Scientist: The target is an AsnC family transcriptional regulator from Cupriavidus: MPLPTLQLALRLDRADVFGSLEWVLASARRTGLALRQLQVDSERGHMVNLCCEAPAADLLHLFVRRVGYGVEVEVVDAEFSDDVDMLLVGCVEVEAEAAHA

The starting nanobody, numbered sequentially along its chain, is: QVQLVETGGGLVQPGGSLRLSCTASGFSITSHRMNWVRQAPGKGLEWLSGIIIIIDKRSYADSVKGRFTISRDNAKNTLYLQMNSLQPDDTAVYFCARLSLEFFGNGLGGRLYWGQGTQVTVSS

This is the structural model for those sequences.
Amino acid sequence: MPLPTLQLALRLDRADVFGSLEWVLASARRTGLALRQLQVDSERGHMVNLCCEAPAADLLHLFVRRVGYGVEVEVVDAEFSDDVDMLLVGCVEVEAEAAHA
Amino acid sequence: QVQLVETGGGLVQPGGSLRLSCTASGFSITSHRMNWVRQAPGKGLEWLSGIIIIIDKRSYADSVKGRFTISRDNAKNTLYLQMNSLQPDDTAVYFCARLSLEFFGNGLGGRLYWGQGTQVTVSS
């Protein structure tokens, strides 16, 4: 079975992009997550996308709660893997599709 | 197979209320940002509300803030939209949607899933 994964979209504090990002990464490291991908888009208000893996989904949930209740960044979106939606696979986004009926 | 089924639409008089339901299958609503959107006749899609369940973060468009409430029942894998003080402008097909639009940096898109929708008509 693949490891649990998290895709997380964050809006960093524009007044301190490096500090905000350092805090997020340190939090992921302390939680025991593996960083698989990091993208920074400064043109859209310092948006950051990251993908992490963990040996247990509870660690990913804990991490997102820590970041989401913090004051330094805003969680814009959080997506956790589950076995029934493997088409959205891990840390890679694809173009939007309409739902099937 | 990912599937979203909206129910609860209908005809209501101005000032009335409706509660929409969206039952998801093929994925857990706790694992994704979930949203309500609508499309009025001849118009584009309008985002109304979203929820990130694990941190209990709810958001609303200004046009519906105070009148609409997003909620869920995780055990039933079901999302709800309580709509109060409905006006004729609220007439539309309503969809629940799984959106990852905030991953659109540099043209990278998220997957978008929605159902067939449920018609809401607000008329005297």

Colleague: All the structures and outcomes here are computed predictions, with no experimental measurement behind them.

Scientist: The first round changes the binder's serine 28 to histidine in CDR1 and lysine 57 to tryptophan in CDR2. What happens?

Colleague: Predicted binding is greatly reduced. Ser28 made a backbone hydrogen bond to target Asp82, while Lys57 formed a salt bridge with target Glu74 and bonded to Val75's backbone. Tryptophan cannot replace that charge, a plausible cause, but the variant has no reliable pose to inspect.

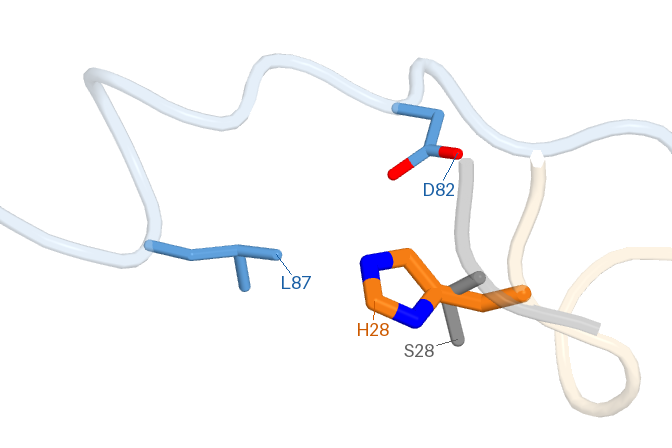
Serine 28 to histidine is shown with target Asp82 and Leu87, the old side chain gray, the new one orange and target residues blue. The close-ups each come from a single predicted structure, whose polar contacts are dashed; a bond that most other predictions lack is treated as absent in the text.

Scientist: Back on the starting parent, what about arginine 33 to isoleucine in CDR1 and arginine 98 to tyrosine in CDR3?

Colleague: That is expected to hurt badly. Arg33 hydrogen-bonded to target Val76's backbone and lay against Asp77; Arg98 paired with target Asp85. The new arrangement is uncertain, but removing positive charges beside acidic residues may be costly.

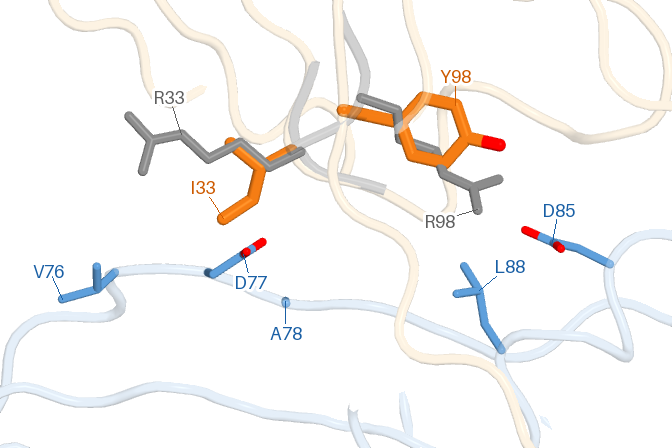
Arginine 33 to isoleucine and arginine 98 to tyrosine are overlaid on the parent's pose, near target Val76, Asp77 and Asp85.

Scientist: And isoleucine 52 to proline in CDR2, with arginine 111 to leucine in CDR3?

Colleague: This variant is predicted to bind far worse, and cannot be placed confidently. Ile52 rested on target Val75 and Asp77, and Arg111 on target Leu87 and Val94. Proline might distort CDR2's backbone, though neither edit is isolated.

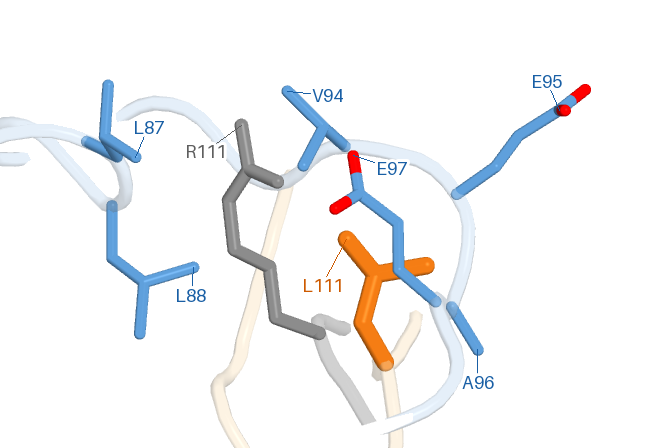
Arginine 111 to leucine is overlaid on the parent's pose, near target Leu87 and Val94.

Scientist: Within CDR3, how do phenylalanine 103 to tyrosine and glycine 109 to valine fare?

Colleague: Together they are predicted to be harmful. Phe103 packed against target Gln7 and Asn49, whereas Gly109 had no lasting contact. An added hydroxyl or a stiffer loop could interfere, but without a dependable pose that is conjecture.

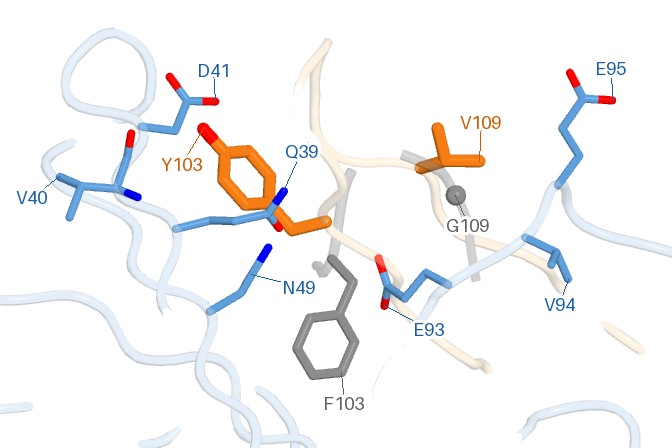
Phenylalanine 103 to tyrosine and glycine 109 to valine appear on the parent's pose, with target Gln39, Asn49 and Val94.

Scientist: Next is isoleucine 55 to threonine in CDR2, plus tyrosine 113 to glycine in CDR3.

Colleague: Predicted binding is sharply reduced, and the pose is unresolved. Ile55 nestled among target Val64, Arg65, Gly68 and Val75, and Tyr113 leaned on target Ala99. Smaller, polar threonine probably suits that largely nonpolar patch less well, while glycine removes the ring altogether.

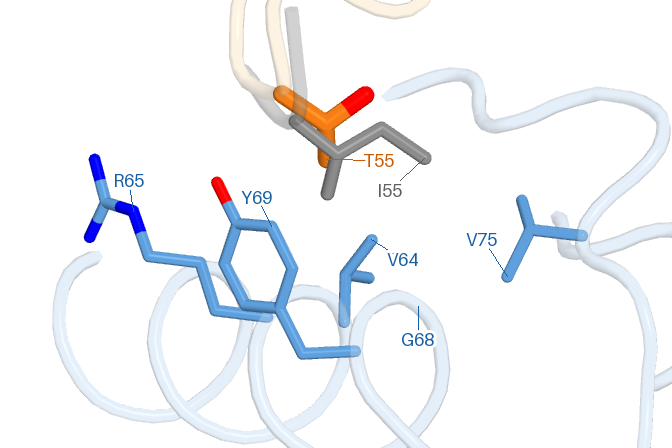
Isoleucine 55 to threonine is overlaid on the parent's pose, beside target Val64, Arg65, Gly68 and Val75.

Scientist: What if isoleucine 55 to threonine comes with arginine 111 to phenylalanine instead?

Colleague: It too is predicted to bind far worse, with no trustworthy placement. The shared threonine suggests that the patch around target Val64 needs a hydrophobic partner, although disturbing Arg111's packing against target Leu87 and Val94 may contribute.

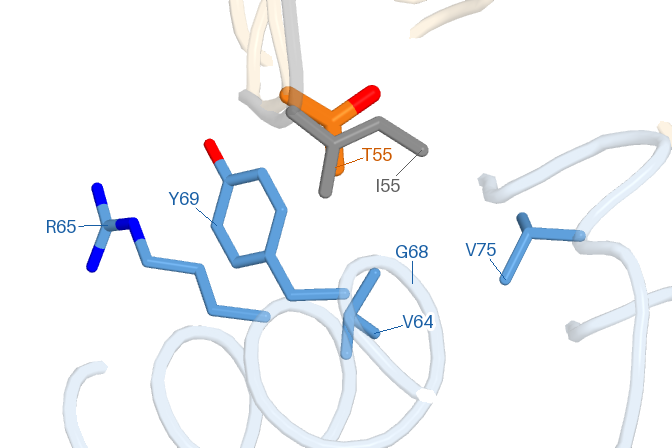
Isoleucine 55 to threonine appears on the parent's pose, with target Val64, Tyr69 and Val75.

Scientist: How about serine 31 to tryptophan in CDR1, with glycine 109 to histidine?

Colleague: The pair is expected to hurt. Ser31 sat against target Phe80, their backbones hydrogen-bonded, while Gly109 had no stable partner. Tryptophan might crowd that close approach, but the variant's pose is too uncertain to tell.

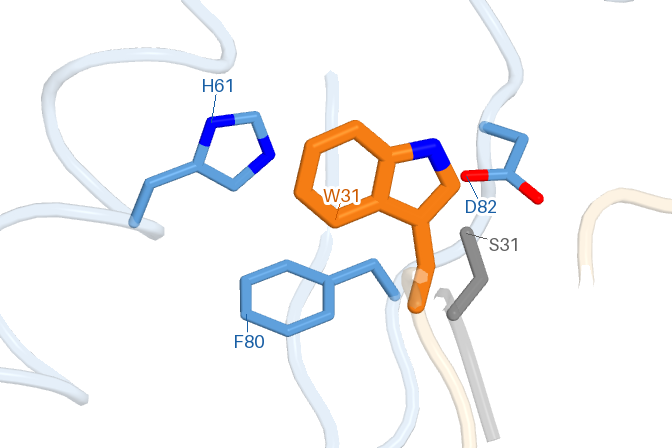
Serine 31 to tryptophan is shown with target His61, Phe80 and Asp82.

Scientist: What comes of arginine 33 to lysine, with glycine 105 to tyrosine in CDR3?

Colleague: Predicted binding is improved, and this becomes the parent. Lys33 keeps the positive charge, the bond to target Val76's backbone and the contact with Asp77. Tyr105 only grazes target Gln39, where glycine made no regular contact. The pose shifts, and these contacts alone do not explain the gain.

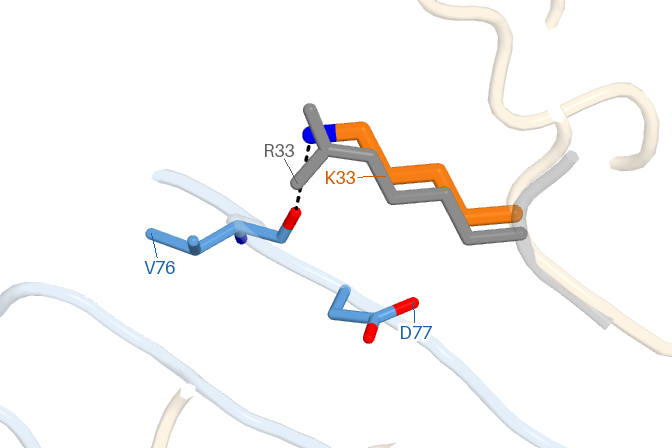
Arginine 33 to lysine is shown with target Val76 and Asp77.

Scientist: On that parent, what do serine 31 to isoleucine and arginine 98 to glutamate do?

Colleague: They are predicted to be very harmful, leaving no convincing pose. In this parent Ser31 bonds to target Asp82 as well as Phe80's backbone, and isoleucine lacks its hydroxyl. Arg98 has no persistent contact here, but reversing its charge could repel the acidic target surface.

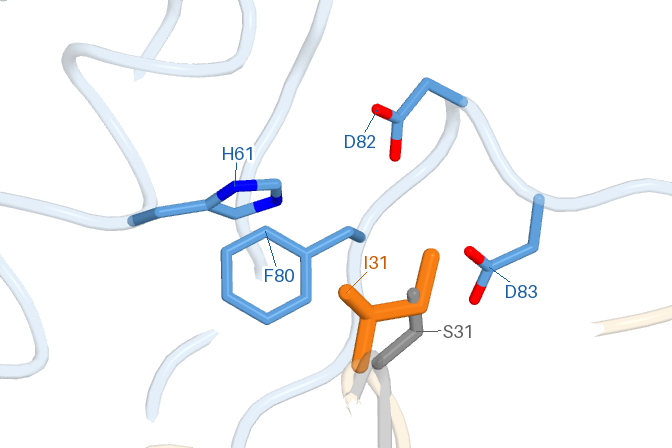
Serine 31 to isoleucine is shown with target Phe80, Asp82 and Asp83.

Scientist: And leucine 101 to aspartate with glycine 107 to aspartate, both in CDR3?

Colleague: Predicted binding is reduced. Leu101 packed against target Gln7, Ala9 and Asp77, and Gly107 brushed target Arg44; neither aspartate holds a contact. The binder moves, and its His32 loses a hydrogen bond to target Asp82. A carboxylate seems a poor neighbor for target Asp77.

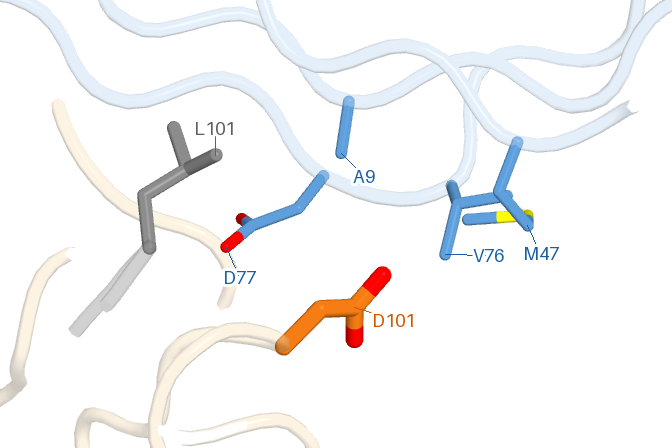
Leucine 101 to aspartate is shown near target Ala9, Met47 and Asp77, with the parent overlaid on the new pose.

Scientist: What about phenylalanine 27 to valine in CDR1 and glutamate 102 to lysine in CDR3?

Colleague: That design is predicted to bind worse. Position 27 loses its faint contact with target Asp82, and position 102 trades packing on target Val92 for a glancing touch on Glu93. In the shifted pose Arg98 gains a salt bridge to target Glu79, but Ser31 and His32 lose their bonds to target Asp82, and Ile54 leaves target Arg65. Those losses may outweigh the gain.

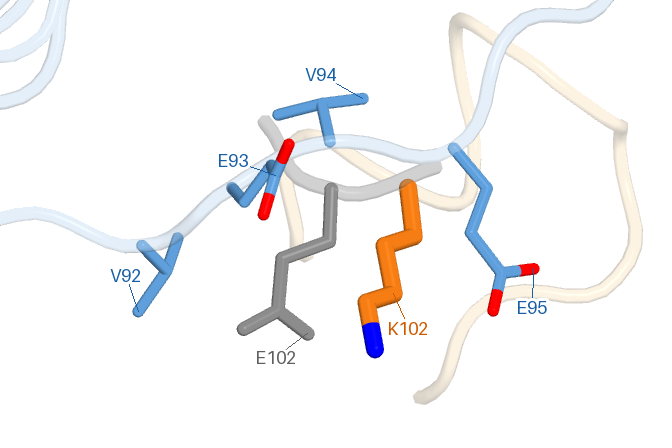
Glutamate 102 to lysine is shown with target Val92 and Glu93.

Scientist: Suppose the edits are isoleucine 54 to glutamate in CDR2 and glutamate 102 to tryptophan?

Colleague: Predicted binding is essentially unchanged, so the parent stays. Glu54 retains isoleucine's packing on target His61, Arg65 and Phe80, and adds contact with Val64, a hydrogen bond to His61 and a salt bridge to Arg65. Trp102 lies against target Gln37, Asn49, Leu50 and Cys51 instead of Val92. The pose shifts and other contacts form, but His32 loses its bond to target Asp82. A busier interface need not be a better one.

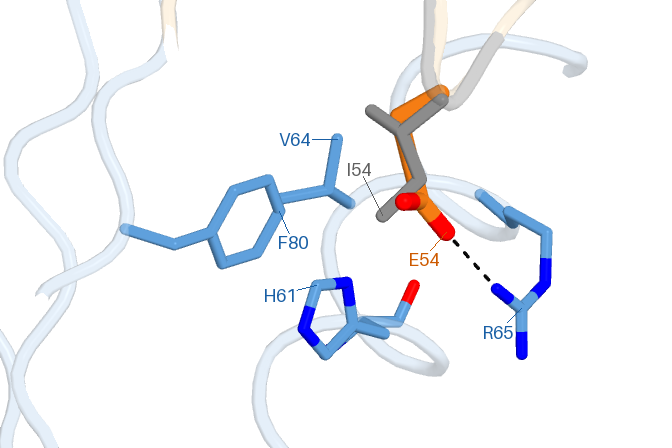
Isoleucine 54 to glutamate is shown with target His61, Val64, Arg65 and Phe80.

Scientist: How does a round with serine 31 to asparagine and leucine 101 to tyrosine go?

Colleague: It is expected to help, and both edits carry forward. Asn31 preserves the bonds to target Phe80 and Asp82 while packing against both. Tyr101 keeps target Ala9 and Asp77, exchanges Gln7 for Met47, and hydrogen-bonds to Arg44 and, through backbone, Asp77. As the pose adjusts, Ile55 reaches target Tyr69 and Lys33 slips off target Asp77. Either edit could help by combining extra surface with polar groups.

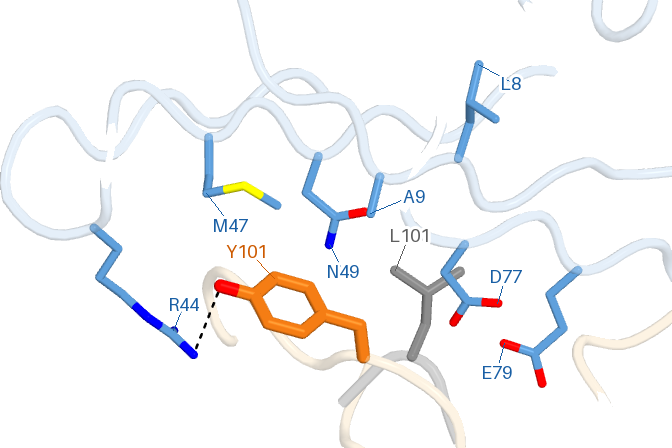
Leucine 101 to tyrosine is shown with target Ala9, Arg44, Met47 and Asp77.

Scientist: From there, what about glutamate 102 to aspartate and arginine 111 to tyrosine?

Colleague: The result is predicted to bind better and becomes the parent. The edited sites do not show why: Glu102 had no stable contact, Asp102 sits near the like-charged target Glu93, and Tyr111 gives up arginine's light touch on target Val94 and Ala96. The benefit may be indirect, since Lys33 gains a backbone bond to target Glu79 and Arg98 a salt bridge to target Asp85, although Ser100 loses its bond to that same Glu79.

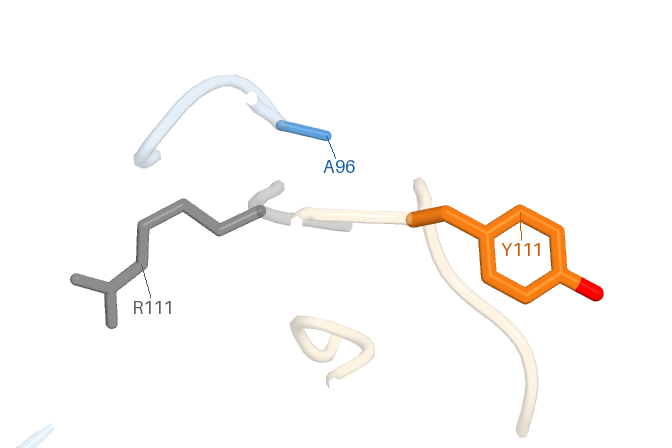
Arginine 111 to tyrosine is shown near target Ala96, with the parent overlaid on the new pose.

Scientist: And tyrosine 101 to arginine, with phenylalanine 104 to leucine in CDR3?

Colleague: These are predicted to be roughly harmless, but are not kept. In a shifted pose, Arg101 replaces tyrosine's broad packing and backbone bond with a hydrogen bond to target Gln7. Leu104 loses phenylalanine's slight contact with target Gln39. Perhaps positive charge near target Asp77 compensates.

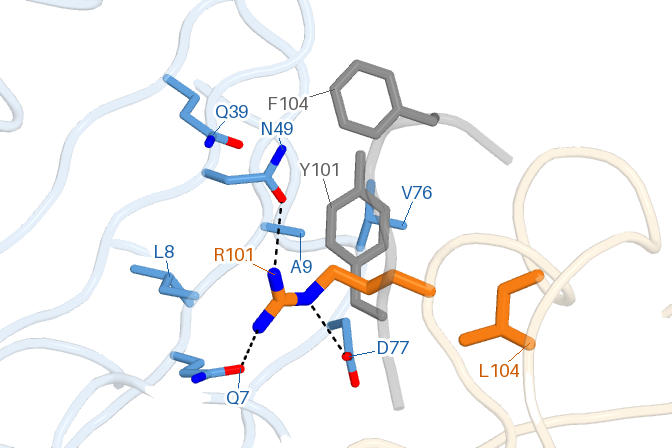
Tyrosine 101 to arginine and phenylalanine 104 to leucine are shown with target Gln7, Gln39 and Asp77.

Scientist: What of histidine 32 to tyrosine in CDR1 and leucine 99 to lysine in CDR3?

Colleague: They are expected to hurt. Tyr32 still rests on target Glu79, but swaps histidine's bonds to Glu79 and Asp82 for one to Asp85. Lys99 skims only target Asp77, where leucine also skimmed Glu79. The binder shifts: Lys33 loses its backbone bond to target Glu79, and Tyr101 trades target Met47 for Gln7, its backbone bond moving from Asp77 to Glu79. The larger ring may disrupt this network.

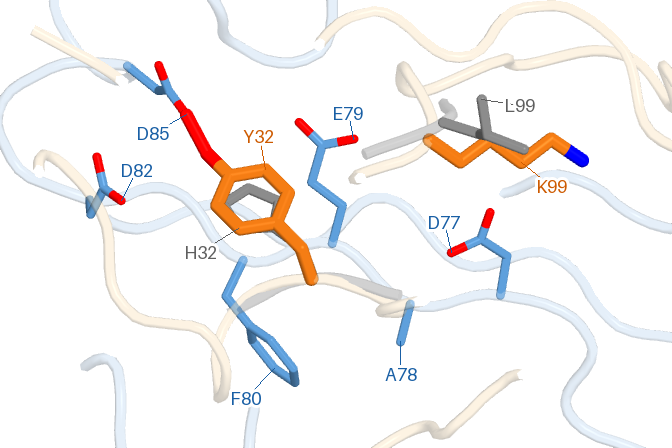
Histidine 32 to tyrosine and leucine 99 to lysine are shown with target Asp77, Glu79, Asp82 and Asp85.

Scientist: Which design comes out best overall?

Colleague: The one carrying Asn31, Lys33, Tyr101, Asp102, Tyr105 and Tyr111. It is predicted to bind far better than the start, with a confidently modelled interface: QVQLVETGGGLVQPGGSLRLSCTASGFSITNHKMNWVRQAPGKGLEWLSGIIIIIDKRSYADSVKGRFTISRDNAKNTLYLQMNSLQPDDTAVYFCARLSYDFFYNGLGGYLYWGQGTQVTVSS

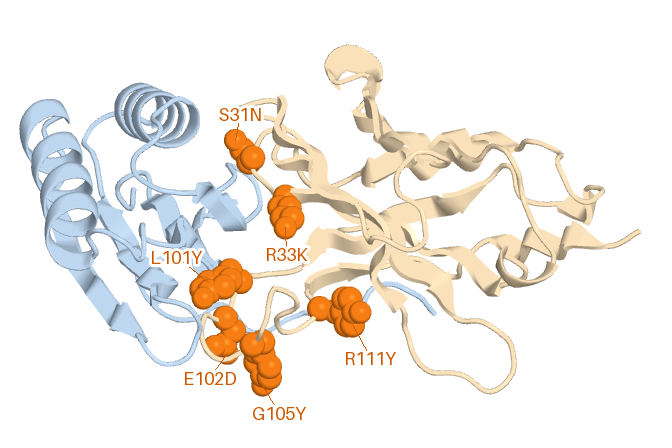
The whole final complex shows the target in pale blue, the binder in pale orange and side chains that differ from the start as orange spheres.

Scientist: So what does this target want from a binder?

Colleague: The predictions favor hydrogen bonds and positive charge along the target's acidic stretch from Glu74 to Asp85. That means a compact polar residue at binder position 31, histidine at 32, and basic side chains at 33, 57 and 98.

They also favor hydrophobic Ile52 and Ile55 against the target's Val75 strand, with Ile55 reaching the neighboring helix. Position 54 accepts isoleucine or glutamate. In CDR3, Tyr101 covers target Ala9, Met47, Asn49, Val76 and Asp77, though arginine appears tolerable there. Phe103 packs against target Gln39 and Asp41, and Tyr113 against target Ala99.

The predictions argue against stripping those positive charges, and against bulky hydrophobes at 31, tyrosine at 32, proline at 52, threonine at 55 and acids at 98 or 101. Because the edits come in pairs, each single-position preference remains an inference.